The target is a DUF4375 domain-containing protein with the sequence: MPKKATTTDAELILKLYDLRRETEMRKARNWWGNEFWPQSADDLIRIATSFGSQENAWLRQVAGYWDMAASLVLRGALSEELFLEPGNSGELFFTFAKVEPYVQEFREKMQSPEAFVNIERLVTKTEQTRERFARMKERIAAFQKRRADVAKAS

The starting design is a 93-residue minibinder with the sequence: MNNEEKVQDYREFVDLILNISPTLKVAQDLAAELKKFIKELKNEELEKIAEKYISKYEEELKKIKDDEERVDLFMDMFFSLMDKLKKVAKRQQ

Computed backbone of the complex, before any changes:
């Protein structure tokens, strides 16, 4: 009973979709997907402390957007089943997988224990989400290796 | 994972990336990466099929200068190739 999605849940999903199509958010998402490839917590910290820079703003926009979406799900304000449809949340898993190896050190050095916490809770909540997240990490690792091999040959 | 599953998994990942950022730079990077993915399948029949699709794509790409059309050409090639590879990989099982 409490797990059935409603038309209100559908409206929230559509609003989340609309929000990430905003022009500046599309630029941030493009940057996160195609240019942001941290290799250490220091790479992430460098951007996070570059106050006033475009990359700092984009980092905060993408991370903040998905962490807010995750919090709505975790608090029961948005149907988990509906949100976890691949078309609604695949990017959340992708987004966090790029930074997850560095998040603990990032939190410690930045004294920011809340950073990515809702995203992390969601992707680790169940066996199904943990398996989905593990697969995303494997996809990203393989993709990074192929990109590195292509760049070396150039 | 077997090759059918690898092809489907890769197709889903590239679809996600293109949904996030359907730009010329992304399509170019994906085209280069695709060649590496195909070698990872370690399957001569699948590699020969991919060579034909990629060669046709590269030849048609020479005729197109518009960035959006070049991205569309990559997407058409990529998804038809993945669908073909999946069918052939399934038959090999």
């Amino acid at each position: 009973m409490p797990k059935k999605a409603t038309t209100t849940d559908a409206e929230l999903i559509l609003k989340l979709y609309d929000l990430r199509r905003e022009t500046e958010m599309r630029k941030a998402r493009n940057w996160w997907g195609n240019e942001f490839w941290p290799q250490s917590a220091d790479d992430l910290i460098r951007i996070a402390t570059s106050f006033g820079s475009q990359e700092n703003a984009w980092l905060r926009q993408v991370a903040g957007y998905w962490d807010m979406a995750a919090s709505l799900v975790l608090r029961g304000a948005l149907s988990e089943e509906l949100f976890l449809e691949p078309g609604n949340s695949g990017e959340l898993f992708f987004t966090f997988a790029k930074v997850e190896p560095y998040v603990q050190e990032f939190r410690e050095k930045m004294q920011s224990p809340e950073a990515f916490v809702n995203i992390e809770r969601l992707v680790t909540k169940t066996e199904q989400t943990r398996e989905r997240f593990a697969r995303m990490k494997e996809r990203i690792a393989a993709f990074q290796k192929r990109r590195a091999d292509v760049a070396k040959a150039s | 994972m077997n090759n059918e599953e690898k092809v489907q998994d890769y197709r889903e990942f590239v679809d996600l990336i293109l949904n996030i950022s359907p730009t010329l730079k992304v399509a170019q990077d994906l085209a280069a990466e695709l060649k590496k993915f195909i070698k990872e399948l370690k399957n001569e029949e699948l590699e020969k099929i991919a060579e034909k699709y990629i060669s046709k794509y590269e030849e048609e790409l020479k005729k197109i200068k518009d960035d959006e059309e070049r991205v569309d050409l990559f997407m058409d090639m990529f998804f038809s190739l993945m669908d073909k590879l999946k069918k052939v990989a399934k038959r090999q099982q």

The site is largely helical. Target residues F94, M136, I140 and F143 form a hydrophobic patch, bordered by the arginines R135, R139 and R146 and by a polar edge that includes N30 and N34. The binder's first helix lays F13, L16 and I20 against the patch, while its second helix runs from target N34 towards R146 and V150.

All structures and effects described here are computed rather than measured, with each effect based on how a structure prediction model rates the interface. Each design is made from, and compared with, the reference: the best binder so far, initially the starting design. Mutations are carried forward only when a design becomes the reference.

## Design 1: F37→D

Binder F37, in the second helix, rests against target R146. With aspartate in its place, predicted binding is greatly reduced. The model finds no reliable placement for this binder, so its contacts cannot be read. An acid might seem a natural partner for arginine, but the ring probably supplies packing that a small charged group cannot.

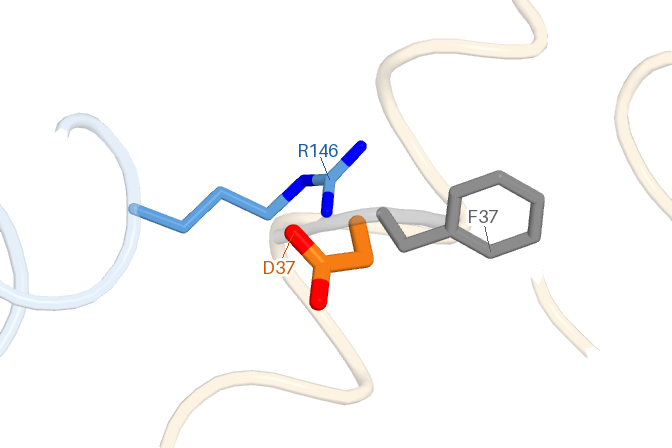
F37→D is overlaid on the reference pose near target R146, with the old side chain gray, the new one orange and the target blue. Only one of the repeated predictions is pictured each time, with dashes for its possible hydrogen bonds; a bond that most other predictions lack is treated as absent in the text.

## Design 2: I20→L

In the first helix, binder I20 touches target R29, E91 and F94. The leucine variant is predicted to bind more weakly. L20 keeps E91 and F94 but loses R29, and binder L16 loses target G90. Since the two side chains are isomers, the cost probably comes from shape.

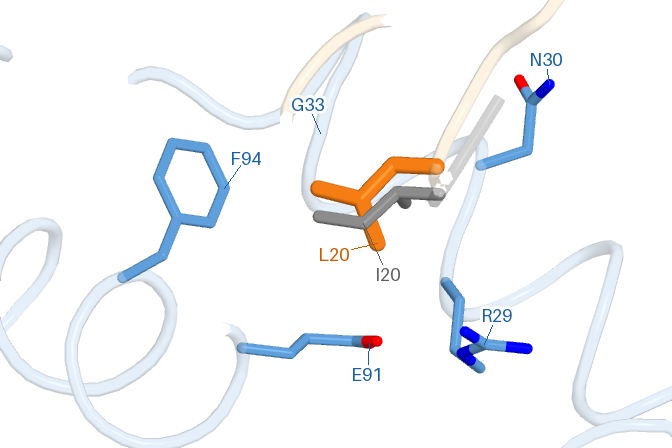
I20→L is shown with target R29, N30, G33, E91 and F94.

## Design 3: D9→Y + E33→Q

Binder D9 forms salt bridges with target R135 and R139, while binder E33 pairs with target R146 and lies against F143. Replacing both sharply reduces predicted binding. Y9 still touches both its arginines and hydrogen-bonds to R135, and Q33 contacts target F143, R146 and R147, but the salt bridges are gone. Lost charge pairing is a likely cause, though the two effects cannot be separated.

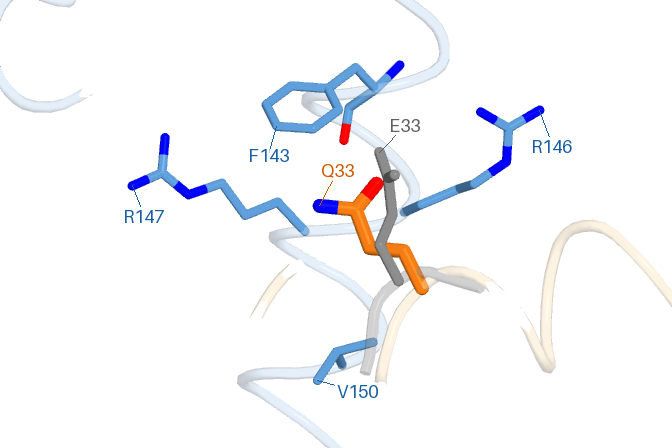
E33→Q is shown with target F143, R146, R147 and V150.

## Design 4: L16→M + S21→N

Binder L16 sits among target G90, E91, F94 and M136, and S21, in the following loop, hydrogen-bonds to target N30 and N34. Predicted binding is reduced. M16 retains only F94, and N21 touches N30 without either hydrogen bond. Poorer packing, the missing bonds or both could be responsible.

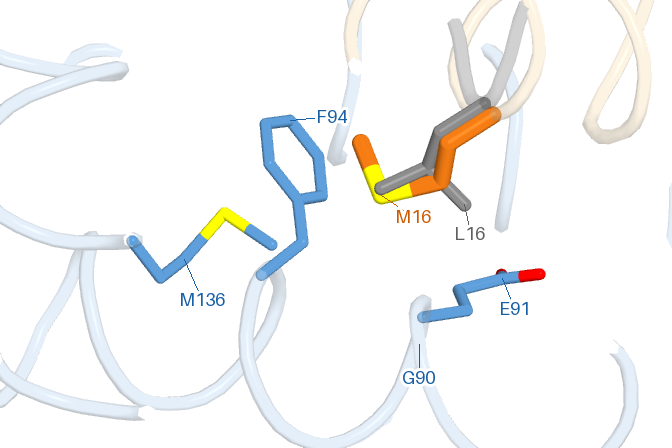
L16→M is shown among target G90, E91, F94 and M136.

## Design 5: V26→T

Early in the second helix, binder V26 lies against target N34. Threonine improves predicted binding, and this design becomes the reference. T26 hydrogen-bonds to N34, and binder K25 gains contact with target N34 and E35, although binder S21 loses its bond to N34 and L16 its contact with target E91. Threonine keeps valine's branched shape while offering a hydroxyl, which plausibly suits an amide neighbour better.

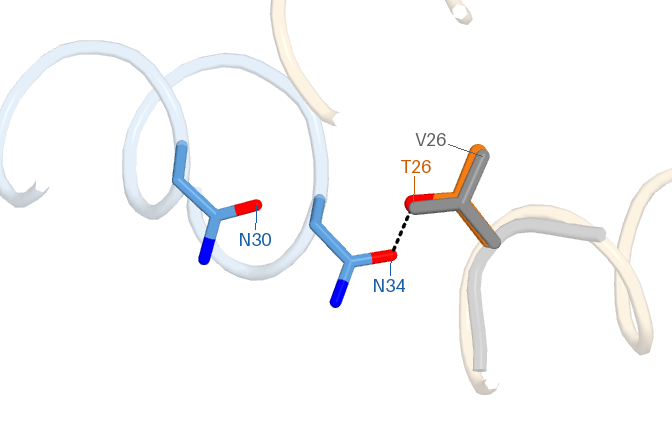
V26→T is shown beside target N30 and N34.

## Design 6: K36→W

Binder K36 extends along target R146, D149 and V150. The design with tryptophan is predicted to bind much more weakly. W36 touches only R146, and contacts change elsewhere: binder D29 gains a salt bridge to target R147, but binder Y10, E12 and F13 lose target R146, R139 and F94, respectively. The bulky ring may shift the binder enough to unsettle its first helix.

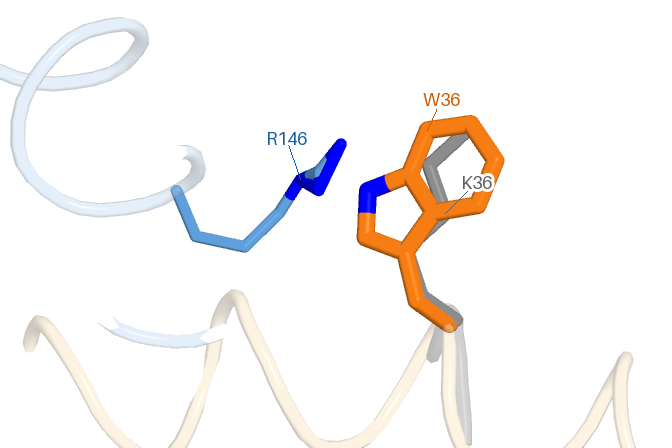
K36→W is shown near target R146, with the old binder overlaid on the new pose.

## Design 7: F13→E + K25→H

Binder F13 is surrounded by target F94, M136, R139, I140 and F143, while binder K25 touches target N34 and E35 and lies near the like charge of R147. Predicted binding falls steeply, and the model cannot settle on a complex. Placing a carboxylate in the hydrophobic patch is the likeliest cause, although a contribution from H25 cannot be excluded.

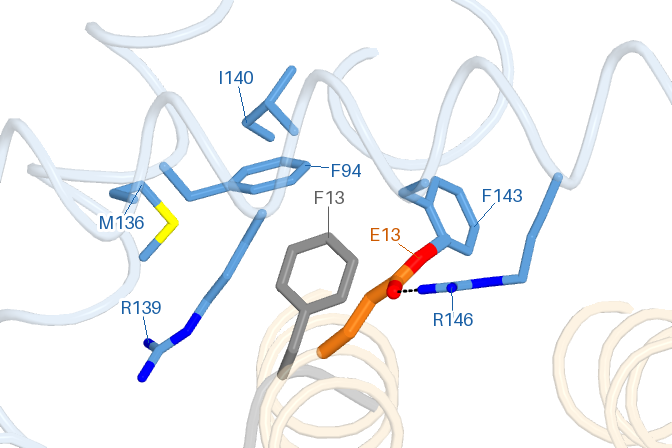
F13→E is shown with target F94, M136, R139, I140, F143 and R146.

## Design 8: L16→Y

In the current reference, binder L16 contacts target G90, F94 and M136. Tyrosine greatly reduces predicted binding, leaving no dependable pose. The space against the target helix at G90 is probably too confined for a large ring with a polar tip.

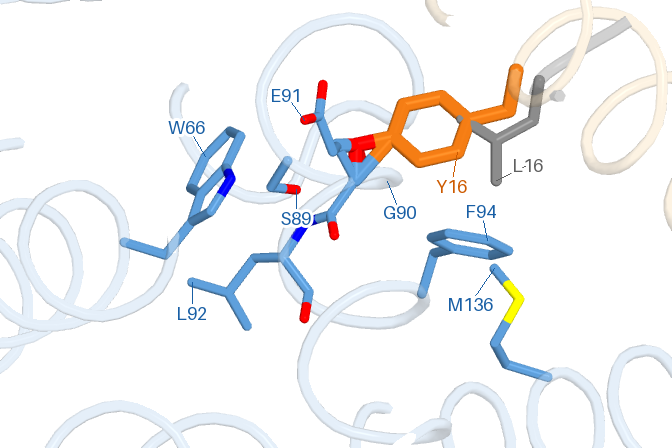
L16→Y is shown with target W66, S89, G90, E91, L92, F94 and M136.

## Design 9: L16→T + E33→Q

These mutations replace the binder leucine that meets target G90, F94 and M136 and the glutamate paired with target R146. The result is predicted to bind more weakly. T16 only grazes the leucine's partners, and Q33 stays against R146 without a salt bridge. Binder L30 also loses target F143. A new salt bridge from binder K25 to target E35 and a restored bond from binder S21 to target N34 apparently do not make up for these losses.

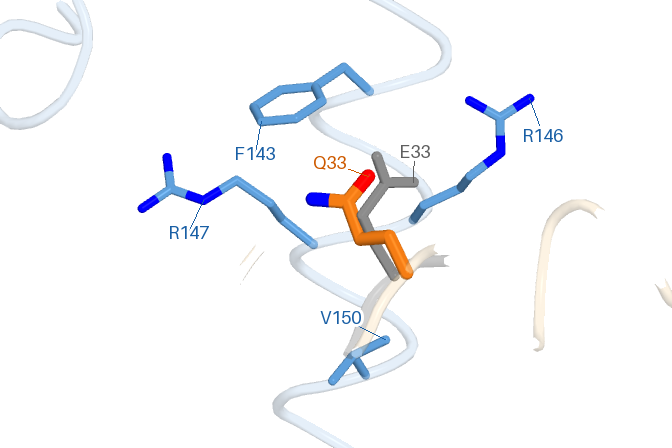
E33→Q is shown beside target F143, R146, R147 and V150.

## Design 10: D9→E + E12→R

Binder D9 and E12 both form salt bridges with target R139 in the reference. Predicted binding is strongly reduced, and the binder's position becomes uncertain. The first mutation preserves charge, whereas the second reverses it beside an arginine, so repulsion is a reasonable explanation, though neither is tested alone.

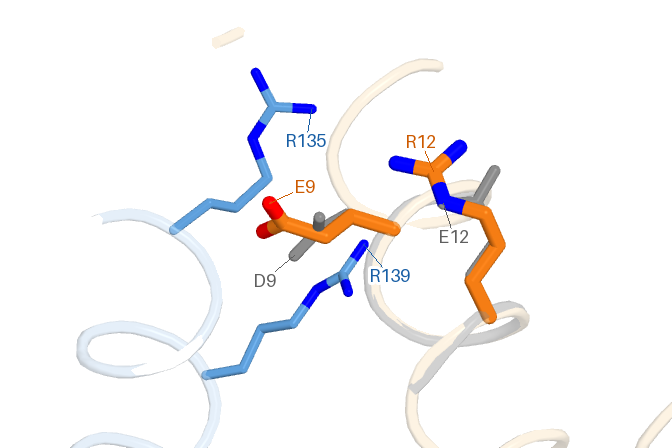
D9→E + E12→R is overlaid on the reference pose near target R135 and R139.

## Design 11: I20→M

Binder I20 still contacts target R29, E91 and F94. With methionine, the binder is predicted to bind more tightly, and M20 joins T26 in the reference. It keeps E91 and F94, reaches target W32 and G33, and forms a backbone-to-backbone hydrogen bond with target N30. Binder S21 also bonds to the N30 backbone. A longer, unbranched side chain seems to fit where isoleucine and leucine cannot, perhaps letting the loop settle closer.

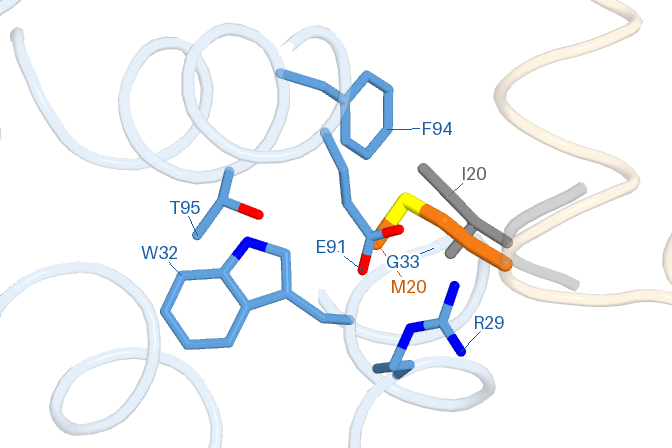
I20→M is shown with target R29, W32, G33, E91, F94 and T95.

## Design 12: Y10→Q + A32→F

Binder Y10 lies against target R146, and binder A32 against target V150. Together the mutations cause a large drop in predicted binding. Q10 hydrogen-bonds to R146 and F32 still touches V150, but binder S21, K25 and T26 each lose a contact at the polar edge. Removing the ring at position 10 may cost packing, or adding one at 32 may displace the second helix.

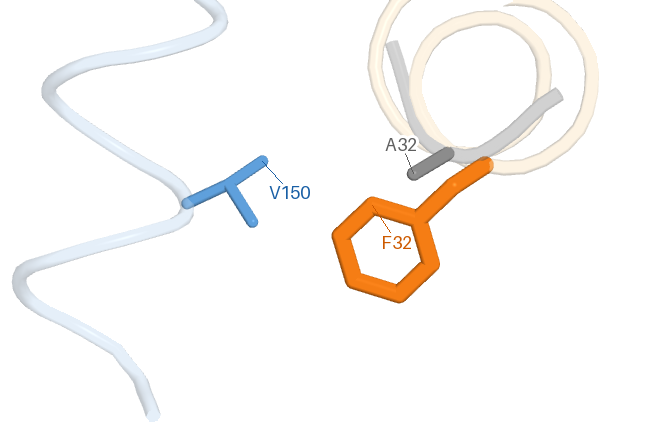
A32→F is shown beside target V150.

## Design 13: D9→T

Binder D9 pairs with both target R135 and R139 in this reference. Predicted binding is reduced with threonine. T9 touches R139 but forms neither salt bridge, and binder S21 loses a hydrogen bond to target N30. This single mutation supports the idea that a negative charge is useful here.

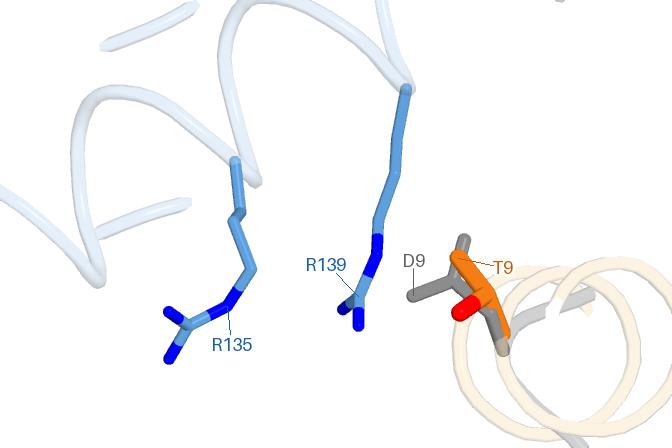
D9→T is shown with target R135 and R139.

## Design 14: L16→A + F37→L

Binder L16 contacts target G90, E91, F94 and M136, and binder F37 meets target R146. With both made smaller, the design is predicted to bind far more weakly. A16 reaches only F94, L37 leaves R146 and just brushes target R139, and binder E12 loses its salt bridge. Both replacements are nonpolar, which suggests that size and shape matter at one or both positions.

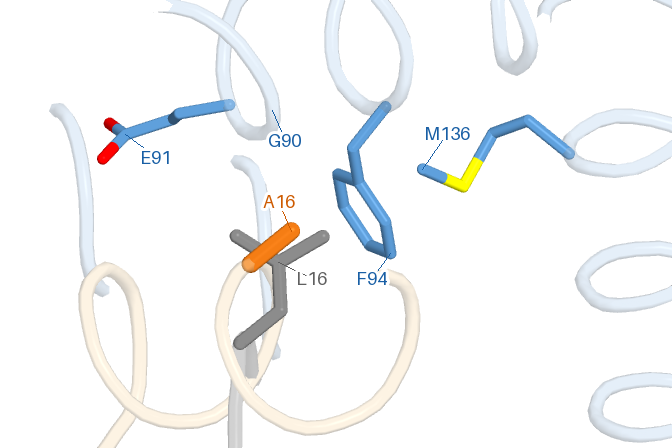
L16→A is shown among target G90, E91, F94 and M136.

## Design 15: K36→A

Alanine truncates the binder lysine that runs along target R146, D149 and V150. Predicted binding is essentially unchanged, and the reference keeps K36. A36 touches only R146, so the other contacts appear dispensable. Tryptophan loses the same ones, which points to bulk as the source of its penalty.

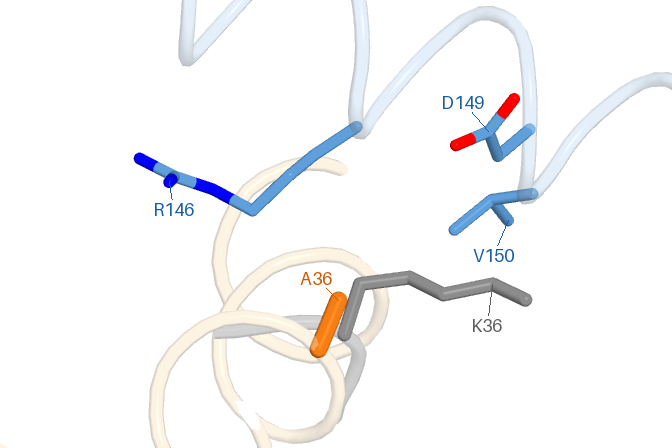
K36→A is shown with target R146, D149 and V150.

## Design 16: K84→E

Binder K84, in the fourth helix, has no consistent contact with the target. Reversing its charge leaves predicted binding about the same, and the mutation is not retained. E84 finds no partner either, presumably being too distant to benefit from the site's arginines.

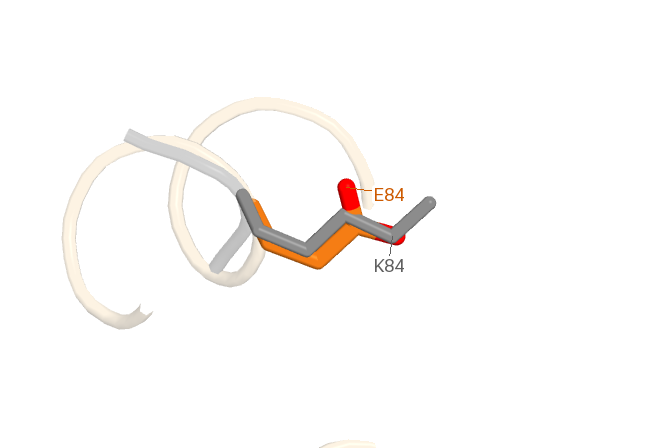
K84→E is shown with no target residue close enough to draw.

## Design 17: A32→G + E33→N

Binder A32 touches target V150, while binder E33 lies against target F143 and forms a salt bridge with R146. Predicted binding is improved, and both mutations enter the reference. G32 scarcely reaches V150. N33 stays against F143 and R146, exchanging the salt bridge for hydrogen bonds to R146 and the F143 backbone. The shorter amide may be placed for bonds that glutamine does not make in designs 3 and 9, and glycine may give it room, but neither mutation can be credited alone.

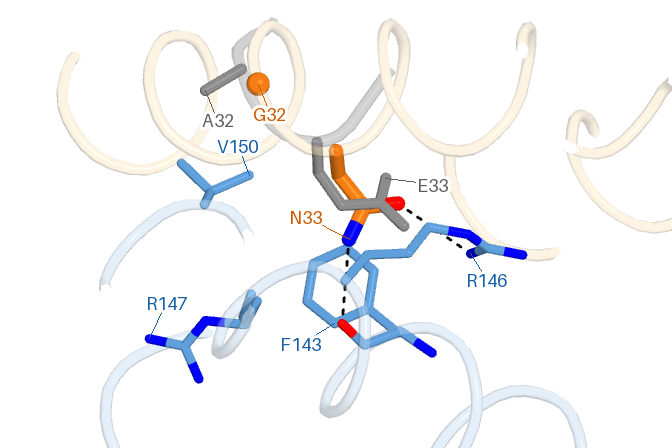
A32→G + E33→N is shown with target F143, R146, R147 and V150.

## Design 18: M1→Q + L16→K

Binder M1 makes only glancing contact with target R135, whereas binder L16 fits among target G90, E91, F94 and M136. This design is predicted to bind more weakly. Q1 has no stable partner, and K16 keeps G90 and F94 but loses E91 and M136, while binder I17 gains target N34. The likelier cost is a charge in a largely nonpolar space, with no salt bridge to E91 to offset it.

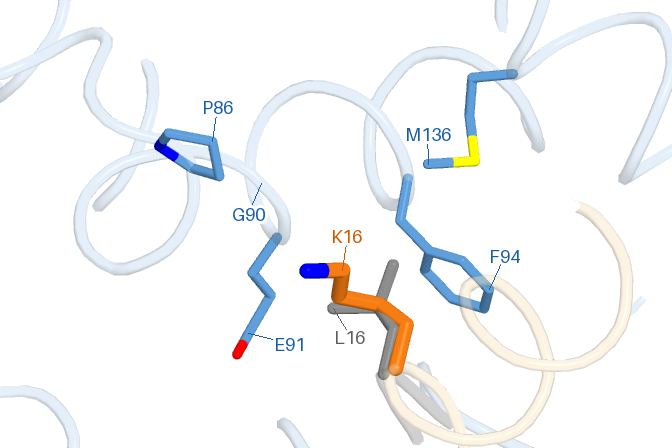
L16→K is shown with target P86, G90, E91, F94 and M136.

## What the predictions favor

The best binder is design 17, which carries I20→M + V26→T + A32→G + E33→N. Its interface is modelled with confidence, and it is predicted to bind much more tightly than the starting design. Its sequence is: MNNEEKVQDYREFVDLILNMSPTLKTAQDLAGNLKKFIKELKNEELEKIAEKYISKYEEELKKIKDDEERVDLFMDMFFSLMDKLKKVAKRQQ

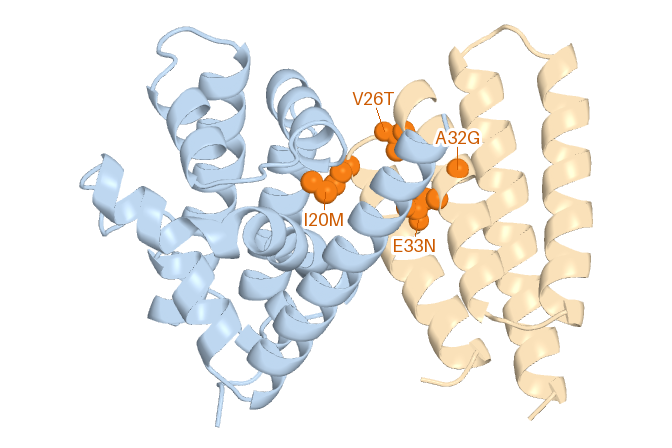
The final complex is shown with the target pale blue, the binder pale orange and the side chains that differ from the start as orange spheres.

The predictions favor a hydrophobic face on the first helix, with binder F13, L16, I17 and M20 covering the target patch around F94. Position 20 prefers flexible methionine to either branched residue tried. Position 16 appears to need leucine's fit: every design replacing it has reduced predicted binding, although only tyrosine is tested alone.

Around this core, the favored binder matches the target's polar groups. Acidic D9 and E12 meet the target's R135 and R139 pair, and the small hydroxyl residues S21 and T26 bond to target N30 and N34. Target R146 is enclosed by the binder's aromatic Y10 and F37, acidic E40 and hydrogen-bonding N33, the last favored together with G32.

The predictions argue against charges in the hydrophobic core, loss of the first helix's interface acids, replacement of F37, and bulky rings at positions 16, 36 and possibly 32. Trimming binder K36 or reversing the charge of distant K84 makes little computed difference.